Interface mutations in an antibody Fv designed against a DUF2533 protein

A helix-borne phenylalanine, contacted by both antibody chains, distinguished the largely polar site on the target, a DUF2533 domain-containing protein from Bacillales.

Target sequence: MRILPTVYKAKSEIARLEKYVFLAESYGEQTLEKQIIKHYAYIGSISKTVAHLNEKRANEGLAPIELSYAKEVIQSKPADALHRMVRTRYRQKMRHLQY

Starting Fv: VH: EVKLEESGGGLVQPGGSMKLSCAASGFNIDTTSIDWVRQSPEKGLEWVAEIKGKYYYYAIHYAESVKGRFTVSRDDSKSSVYLQMNSLRAEDTGIYYCSGGRSAYWGQGTLVTVSA VL: QVVLTQSPGIMSASPGEKVTITCSASSSVRKMYWFQQKPGTSPKLWIYSATNLVSGVPARFRGSGSGTSYSLTISRMEAEDAATYYCQQHNFDTKTFGGGTKLEIK

Predicted complex (target, then binder):
């Protein structure tokens, strides 16, 4: 658990999270890359995101996504604001898991 | 590109029924909330109903003015949301829009006229 | 039920004028949205969560307010800004619109 922030910092975080939610909820899924980004935003785990998408893809007769490809998509140059935010979360998670 | 398209409007007598469709492309309606909003010269814009996506457990909410008479449903295989309208009244007359992605995207609207 | 009252109902502004449209709520609201609508077209989301401009909305627009009092401001009126503007509040399970403000260019 994170410690309770000051009121000013809490208001700033609420505003940031409202933008994040809006971006995720308005995000299109026209491409596989956008599907990976959007579902990662909701699920929070790349491996679970890949598993979820592969379940749908199997029902549609499509080839499975490799975990390495999904990681590559998330870490690639951000195409939009949501992509940037989830890339930042992924990088922060990776740093948090270090030593 | 995200696109929403309403259909199914027309003329109906009071007490009648009608079913509107909202077809989506570029959205996945399984994960995207869809709203129905209507507009008339007398009342302006009026929110009618919402169906949320799976991450919000497909929750459905209705405006009090339509509760018990209107039903929202979805068909993921056709990427569509429906509004079943029963026991229609003159005050239900208007242009019906579907909107998605927290109202970021709107269809063109379909006219519903409830008149004797 | 939250009632939203927009003021004014109709107004005119010359190019370059500052414009302010207000939206008062009968009780404190959680989220306030603003929509722009031109005749013969669908509403367009303009501002979300009181202050955030939707992508593509000109920087001359600003949303502000909290609690029961909200406003949309145009720092310098342009002809393309003539439209009807609606506020909308979101509670957890309900949404309501204001009556609209018709903004005309002089």
């Amino acid at each position: 658990m994170r410690i309770l922030p000051t009121v000013y910092k809490a208001k700033s975080e609420i505003a940031r999270l409202e933008k994040y939610v809006f971006l995720a909820e308005s995000y299109g899924e026209q491409t596989l890359e956008k599907q990976i980004i959007k579902h990662y935003a909701y699920i929070g785990s790349i491996s679970k995101t890949v598993a979820h998408l592969n379940e749908k893809r199997a029902n549609e007769g499509l080839a499975p996504i490799e975990l390495s490809y999904a990681k590559e998509v998330i870490q690639s140059k951000p195409a939009d604001a949501l992509h940037r935010m989830v890339r930042t979360r992924y990088r922060q998670k990776m740093r948090h898991l270090q030593y | 590109e995200v696109k929403l398209e309403e259909s199914g409007g027309g003329l109906v007598q009071p007490g009648g029924s009608m079913k509107l469709s909202c077809a989506a492309s570029g959205f996945n309606i399984d994960t995207t909330s869809i709203d129905w909003v209507r507009q008339s010269p007398e009342k302006g814009l009026e929110w009618v109903a919402e169906i949320k996506g799976k991450y919000y457990y497909y929750a459905i909410h209705y405006a009090e003015s339509v509760k018990g008479r209107f039903t929202v449903s979805r068909d993921d295989s056709k990427s569509s949301v429906y509004l079943q309208m029963n026991s229609l009244r003159a005050e239900d007359t208007g242009i019906y829009y579907c909107s998605g992605g927290r109202s970021a995207y709107w269809g063109q609207g379909t006219l519903v006229t409830v008149s004797a | 039920q939250v009632v939203l009252t927009q003021s004014p109902g109709i107004m005119s502004a010359s190019p370059g004028e500052k414009v302010t449209i207000t939206c008062s709520a009968s009780s404190s609201v959680r989220k306030m949205y603003w929509f722009q609508q031109k005749p013969g077209t669908s509403p367009k989301l303009w501002i979300y969560s009181a202050t955030n401009l939707v992508s593509g909305v000109p920087a001359r627009f600003r949303g502000s307010g909290s609690g029961t009092s909200y406003s949309l401001t145009i720092s310098r009126m342009e002809a393309e800004d003539a439209a009807t503007y609606y506020c909308q509040q979101h509670n957890f399970d309900t949404k309501t619109f204001g009556g609209g403000t018709k903004l005309e260019i002089k």

All structures, and all gains, losses and neutral effects, were computational estimates rather than measurements. Binder residues carry the prefix H: (heavy chain) or L: (light chain), and target residues carry none. Numbering is sequential along each chain.

Initially, framework residues L:Leu45 and L:Tyr48 lay against that phenylalanine, Phe22, as did H:Arg102, which also formed a salt bridge with Glu25. CDR-H1 hydrogen-bonded to Glu29 and Lys38, while H:Tyr55 in CDR-H2 rested on Tyr42 and Ile43.

Predicted binding after L:p.Asn91Ser was stronger. Neither side chain at this CDR-L3 position kept contact with the target, so the effect was presumably indirect. Elsewhere, H:Asp30 gained a salt bridge to Lys56 while approaching the like-charged Glu29, H:Thr31 gained a hydrogen bond to Lys38, and H:Tyr105 lost its packing against Ser26. This candidate became the current lead.

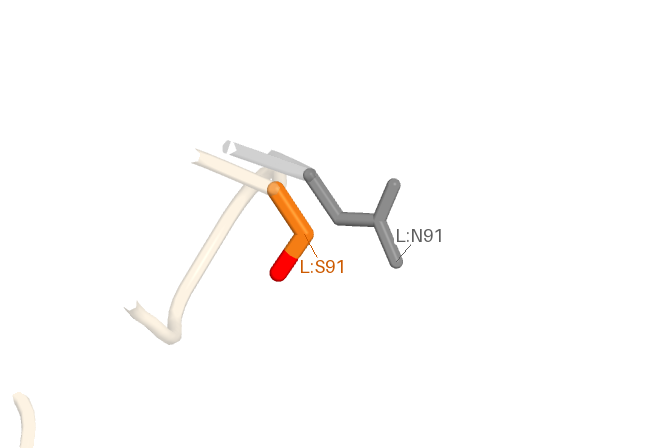
L:p.Asn91Ser, with no target residue near enough to draw; close-ups show old side chains in gray, new ones in orange and target residues in blue. Here and below, any dashes link polar atoms that lie close in one sampled model; the text follows the consensus of the predictions, so the two can differ.

The next candidate, H:p.Ser33Asn, was predicted to bind about as tightly as the current lead. In CDR-H1, serine had no stable contact and the longer asparagine only grazed Glu25, apparently too lightly to matter. Serine was retained.

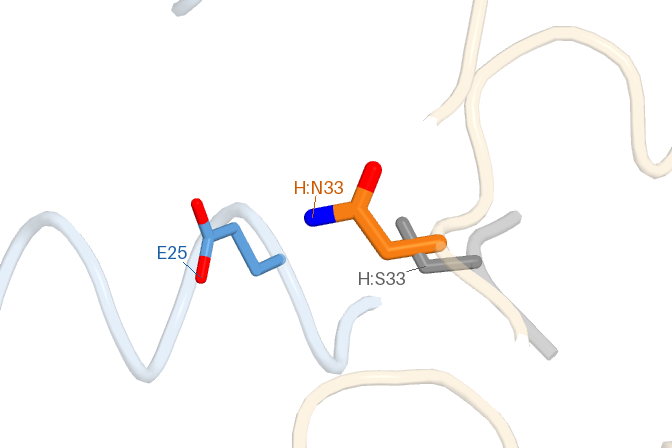
H:p.Ser33Asn with target Glu25.

The binder was then altered by H:p.Asp30Pro, and its modelled grip loosened. Proline made no lasting contact from this CDR-H1 position, removing both the Lys56 salt bridge and the repulsion with Glu29. H:Gly26 and H:Asn28 gained backbone hydrogen bonds with Glu29, but H:Thr31 lost its bond to Lys38 and H:Tyr56 its packing against Tyr42. The losses seemingly outweighed the gains, and the mutation was dropped.

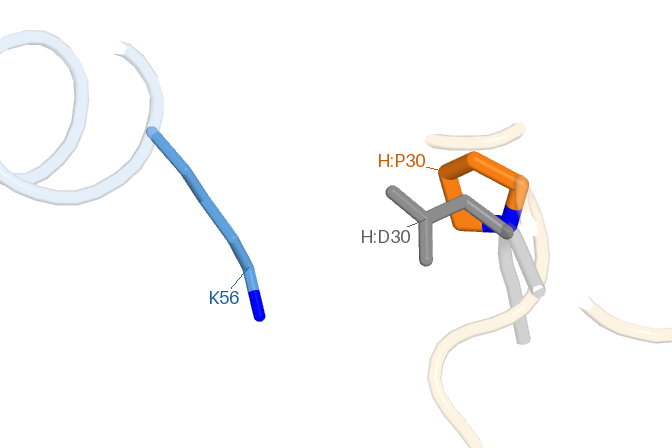
H:p.Asp30Pro with target Lys56.

H:p.Asp30Glu was flagged as neutral for predicted affinity. The longer acid kept the Lys56 salt bridge, lay against that lysine and hydrogen-bonded to His52. These added contacts did not explain the lack of gain, and the current lead stood.

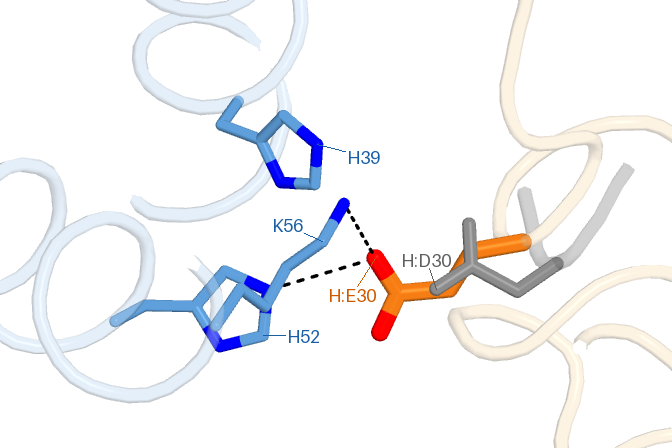
H:p.Asp30Glu with target His39, His52 and Lys56.

Carrying L:p.Tyr48His, the Fv was expected to bind more weakly than the current lead. The framework tyrosine had spanned Lys19 and Phe22, whereas the smaller, more polar histidine reached only Phe22. The heavy chain also reverted toward its starting contacts, losing the bridge between H:Asp30 and Lys56. Either change could have contributed, and tyrosine was kept.

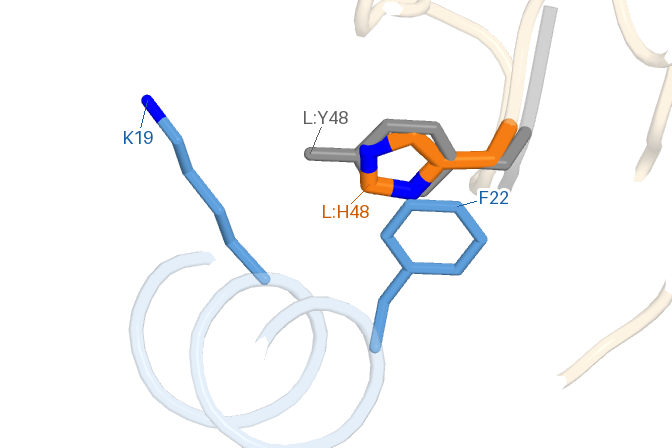
L:p.Tyr48His with target Lys19 and Phe22.

Relative to the current lead, H:p.Asn28Lys + L:p.Ser49Glu weakened the computed association. In CDR-H1, asparagine had packed against Glu29 and hydrogen-bonded to Lys56; lysine exchanged these contacts for a salt bridge with Glu60. In CDR-L2, a serine that skimmed Glu18 gave way to a negative charge beside that acid. H:Tyr56 also came off Tyr42. Lost contacts and charge repulsion were both plausible causes, but they were not separated, and neither mutation was kept.

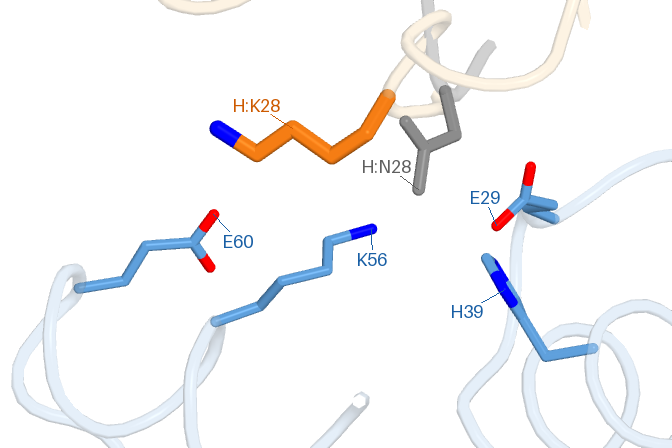
H:p.Asn28Lys with target Glu29, His39, Lys56 and Glu60.

Predicted binding after H:p.Gly26Asn was about the same. Glycine and asparagine alike only brushed Gln30 from the start of CDR-H1, suggesting that the added amide found no useful partner. Glycine stayed.

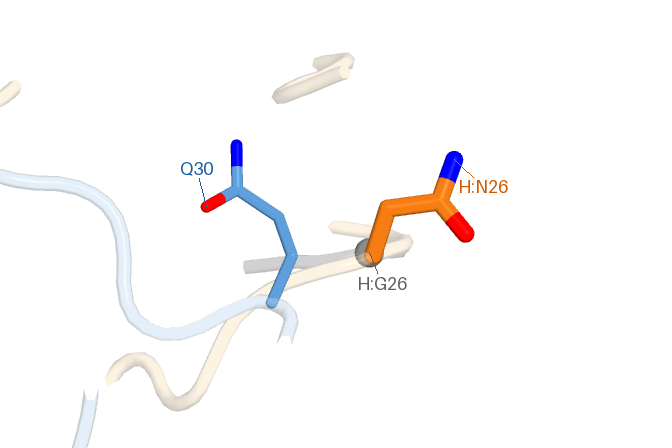
H:p.Gly26Asn with target Gln30.

Evaluation of H:p.Tyr56His + H:p.Arg102Lys predicted a looser binder than the current lead. Histidine in CDR-H2 preserved the hydrogen bond to Glu25 but lost the tyrosine's packing against Glu25 and Tyr42. Lysine in CDR-H3 reproduced arginine's packing against Phe22 and Glu25, along with its salt bridge. The contacts pointed to the smaller ring as the likelier cause, although neither mutation was tested alone. Both were discarded.

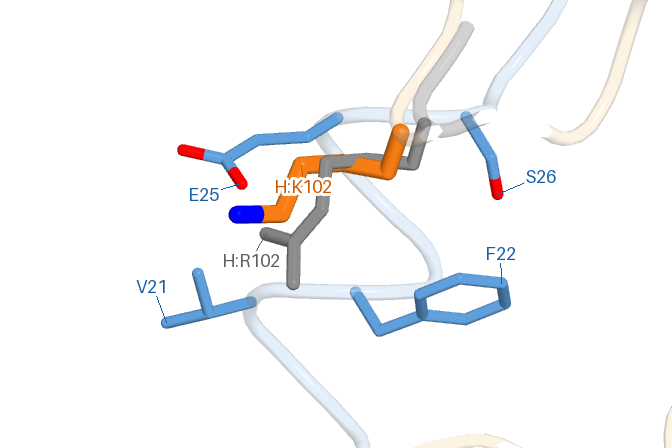
H:p.Arg102Lys with target Val21, Phe22, Glu25 and Ser26.

When the binder was altered by H:p.Gly101Asn, its predicted hold slackened. This CDR-H3 glycine had made only glancing contact with Glu25 and Ser26. Asparagine pressed against Ser26 and hydrogen-bonded to the Tyr27 backbone, while H:Thr31 lost its bond to Lys38. Accommodating a side chain here may have cost more than its contacts returned, and glycine was retained.

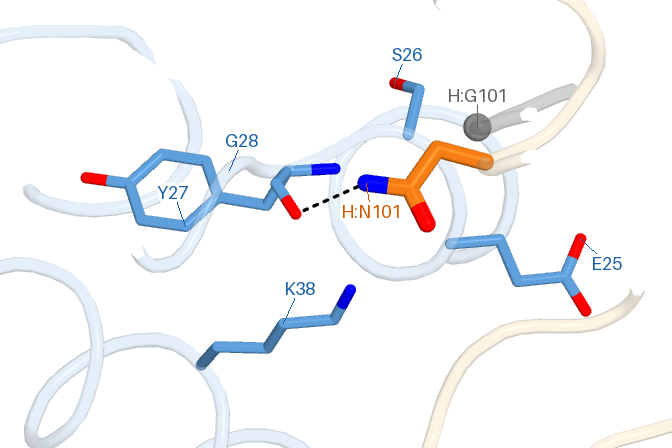
H:p.Gly101Asn with target Glu25, Ser26, Tyr27, Gly28 and Lys38.

H:p.Gly26Ala + L:p.Tyr48Asn was flagged for a predicted loss of affinity. Alanine, like glycine, scarcely reached Gln30. L:Asn48 kept contact with Phe22 but not Lys19, and L:Lys31 newly packed against Glu18. Because histidine at light position 48 had also lost Lys19 and fared worse, removing the tyrosine was the more probable cause. The pair was not carried forward.

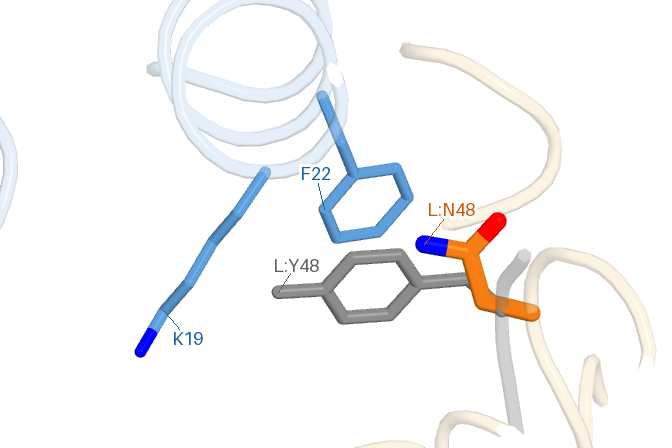
L:p.Tyr48Asn with target Lys19 and Phe22.

Carrying H:p.Thr31Met + H:p.Arg102Ser, the Fv was expected to be a stronger binder than the current lead. In CDR-H1, threonine's hydrogen bonds to Glu29 and Lys38 gave way to methionine lying against His39 and Tyr42, rings well suited to its flexible, nonpolar side chain. H:Ser102 still touched Phe22 and held Glu25 by a hydrogen bond in place of the salt bridge.

Elsewhere, H:Tyr105 settled back onto Ser26 and H:Asp30 no longer lay close to Glu29, although H:Tyr55 lost its contacts with His39. Neither mutation could be credited separately, but the salt bridge was dispensable in this combination. The candidate became the current lead.

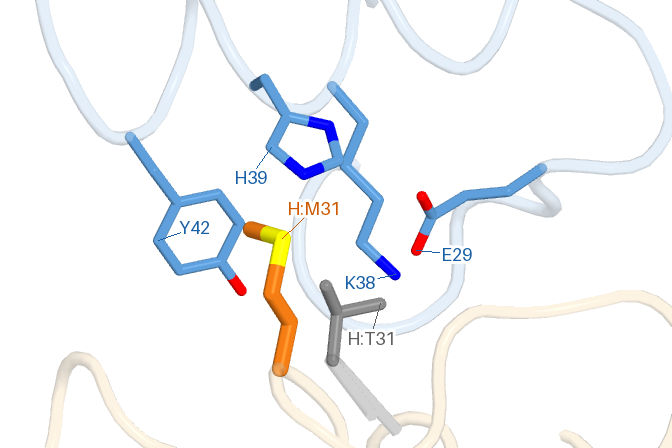
H:p.Thr31Met with target Glu29, Lys38, His39 and Tyr42.

Relative to this lead, H:p.Gly101Asp weakened the modelled association. Aspartate packed against Glu25 and formed a salt bridge with Lys38, where glycine had offered little, but H:Tyr105 lost both its packing and its hydrogen bond with Ser26. As with asparagine, new contacts came at another residue's expense, suggesting that the loop needed glycine's small size or flexibility. The mutation was dropped.

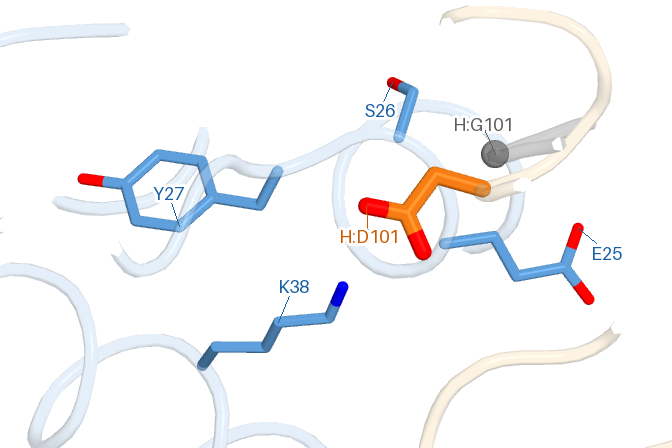
H:p.Gly101Asp with target Glu25, Ser26, Tyr27 and Lys38.

Computed binding after H:p.Met31Tyr was essentially unchanged. Tyrosine stayed against His39 but exchanged Tyr42 for packing and a hydrogen bond with His52, while H:Tyr55 recovered its contacts with His39. The two bulky side chains appeared to serve comparably, and methionine remained.

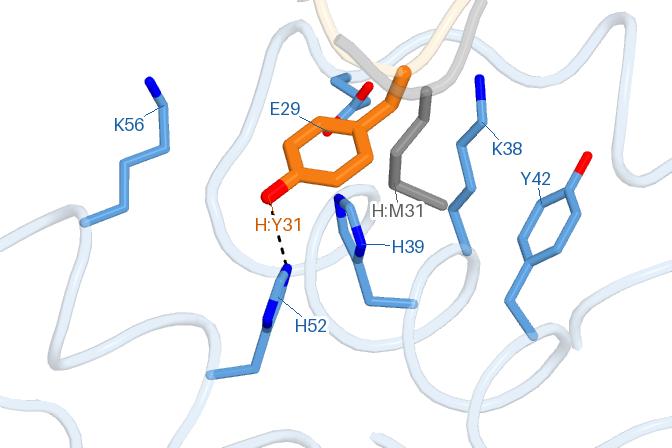
H:p.Met31Tyr with target Glu29, Lys38, His39, Tyr42, His52 and Lys56.

The candidate H:p.Met31Tyr + H:p.Tyr55Phe was predicted to bind about as tightly as the current lead. H:Tyr31 again engaged His39 and His52, and H:Phe55 covered Tyr42 and Ile43 as tyrosine had. Together with the preceding candidate, this implied that the hydroxyl at heavy position 55 added little. Neither mutation was adopted.

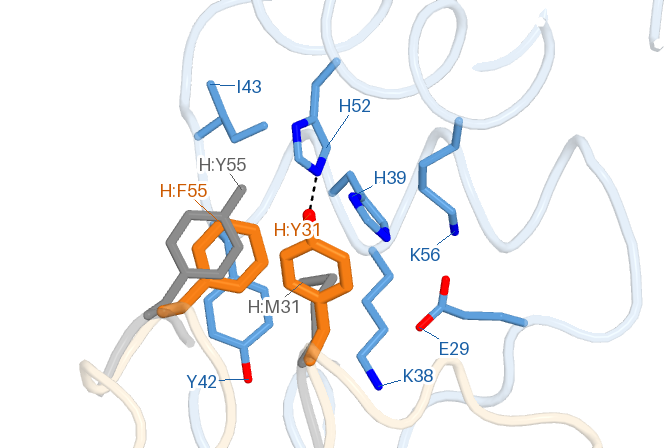
H:p.Met31Tyr + H:p.Tyr55Phe with target residues including His39, Tyr42, Ile43 and His52.

The binder was altered by H:p.Asp30Tyr, and its predicted grip tightened. In the current lead, aspartate had only a marginal contact with Lys56. Tyrosine packed against His52 and Lys56 and hydrogen-bonded to His39 and His52, while H:Met31 gained contact with Glu29. A large, uncharged ring with a hydroxyl plausibly fitted this patch better than proline or either acid, although proline and glutamate had been tested in an earlier lead. The mutation was kept.

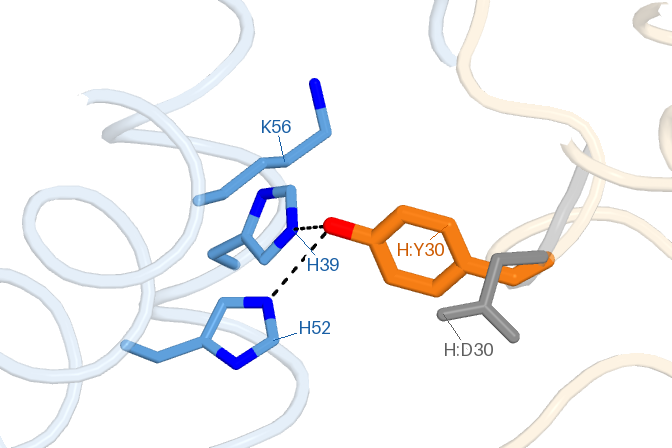
H:p.Asp30Tyr with target His39, His52 and Lys56.

This candidate, combining L:p.Asn91Ser + H:p.Asp30Tyr + H:p.Thr31Met + H:p.Arg102Ser, was the best overall. It was predicted to be far better than the starting design, and its interface was modelled with confidence.

Final Fv: VH: EVKLEESGGGLVQPGGSMKLSCAASGFNIYMTSIDWVRQSPEKGLEWVAEIKGKYYYYAIHYAESVKGRFTVSRDDSKSSVYLQMNSLRAEDTGIYYCSGGSSAYWGQGTLVTVSA VL: QVVLTQSPGIMSASPGEKVTITCSASSSVRKMYWFQQKPGTSPKLWIYSATNLVSGVPARFRGSGSGTSYSLTISRMEAEDAATYYCQQHSFDTKTFGGGTKLEIK

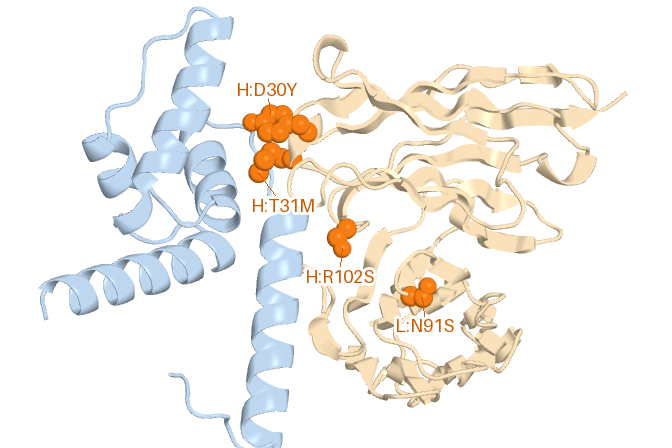
The final complex, with the target in pale blue, the binder in pale orange and side chains that differ from the start as orange spheres.

Overall, the predictions favored large, uncharged CDR-H1 side chains against His39, Tyr42, His52 and Lys56: tyrosine at heavy position 30, and methionine or tyrosine at 31. The favored designs kept an aromatic ring at heavy position 55 over Tyr42 and Ile43, H:Tyr56 on Glu25 and Tyr42, and L:Tyr48 across Lys19 and Phe22. They also retained H:Asn28 at Glu29 and Lys56, and H:Tyr105 at Ser26. Serine sufficed at heavy position 102 alongside H:Met31, and was preferred to asparagine at light position 91 without any direct contact. The predictions disfavored proline at heavy position 30, asparagine or aspartate in place of H:Gly101, and smaller polar replacements for L:Tyr48. Less certainly, since the evidence came from paired mutations, they argued against shrinking H:Tyr56, replacing H:Asn28 with lysine, or placing an acid beside Glu18.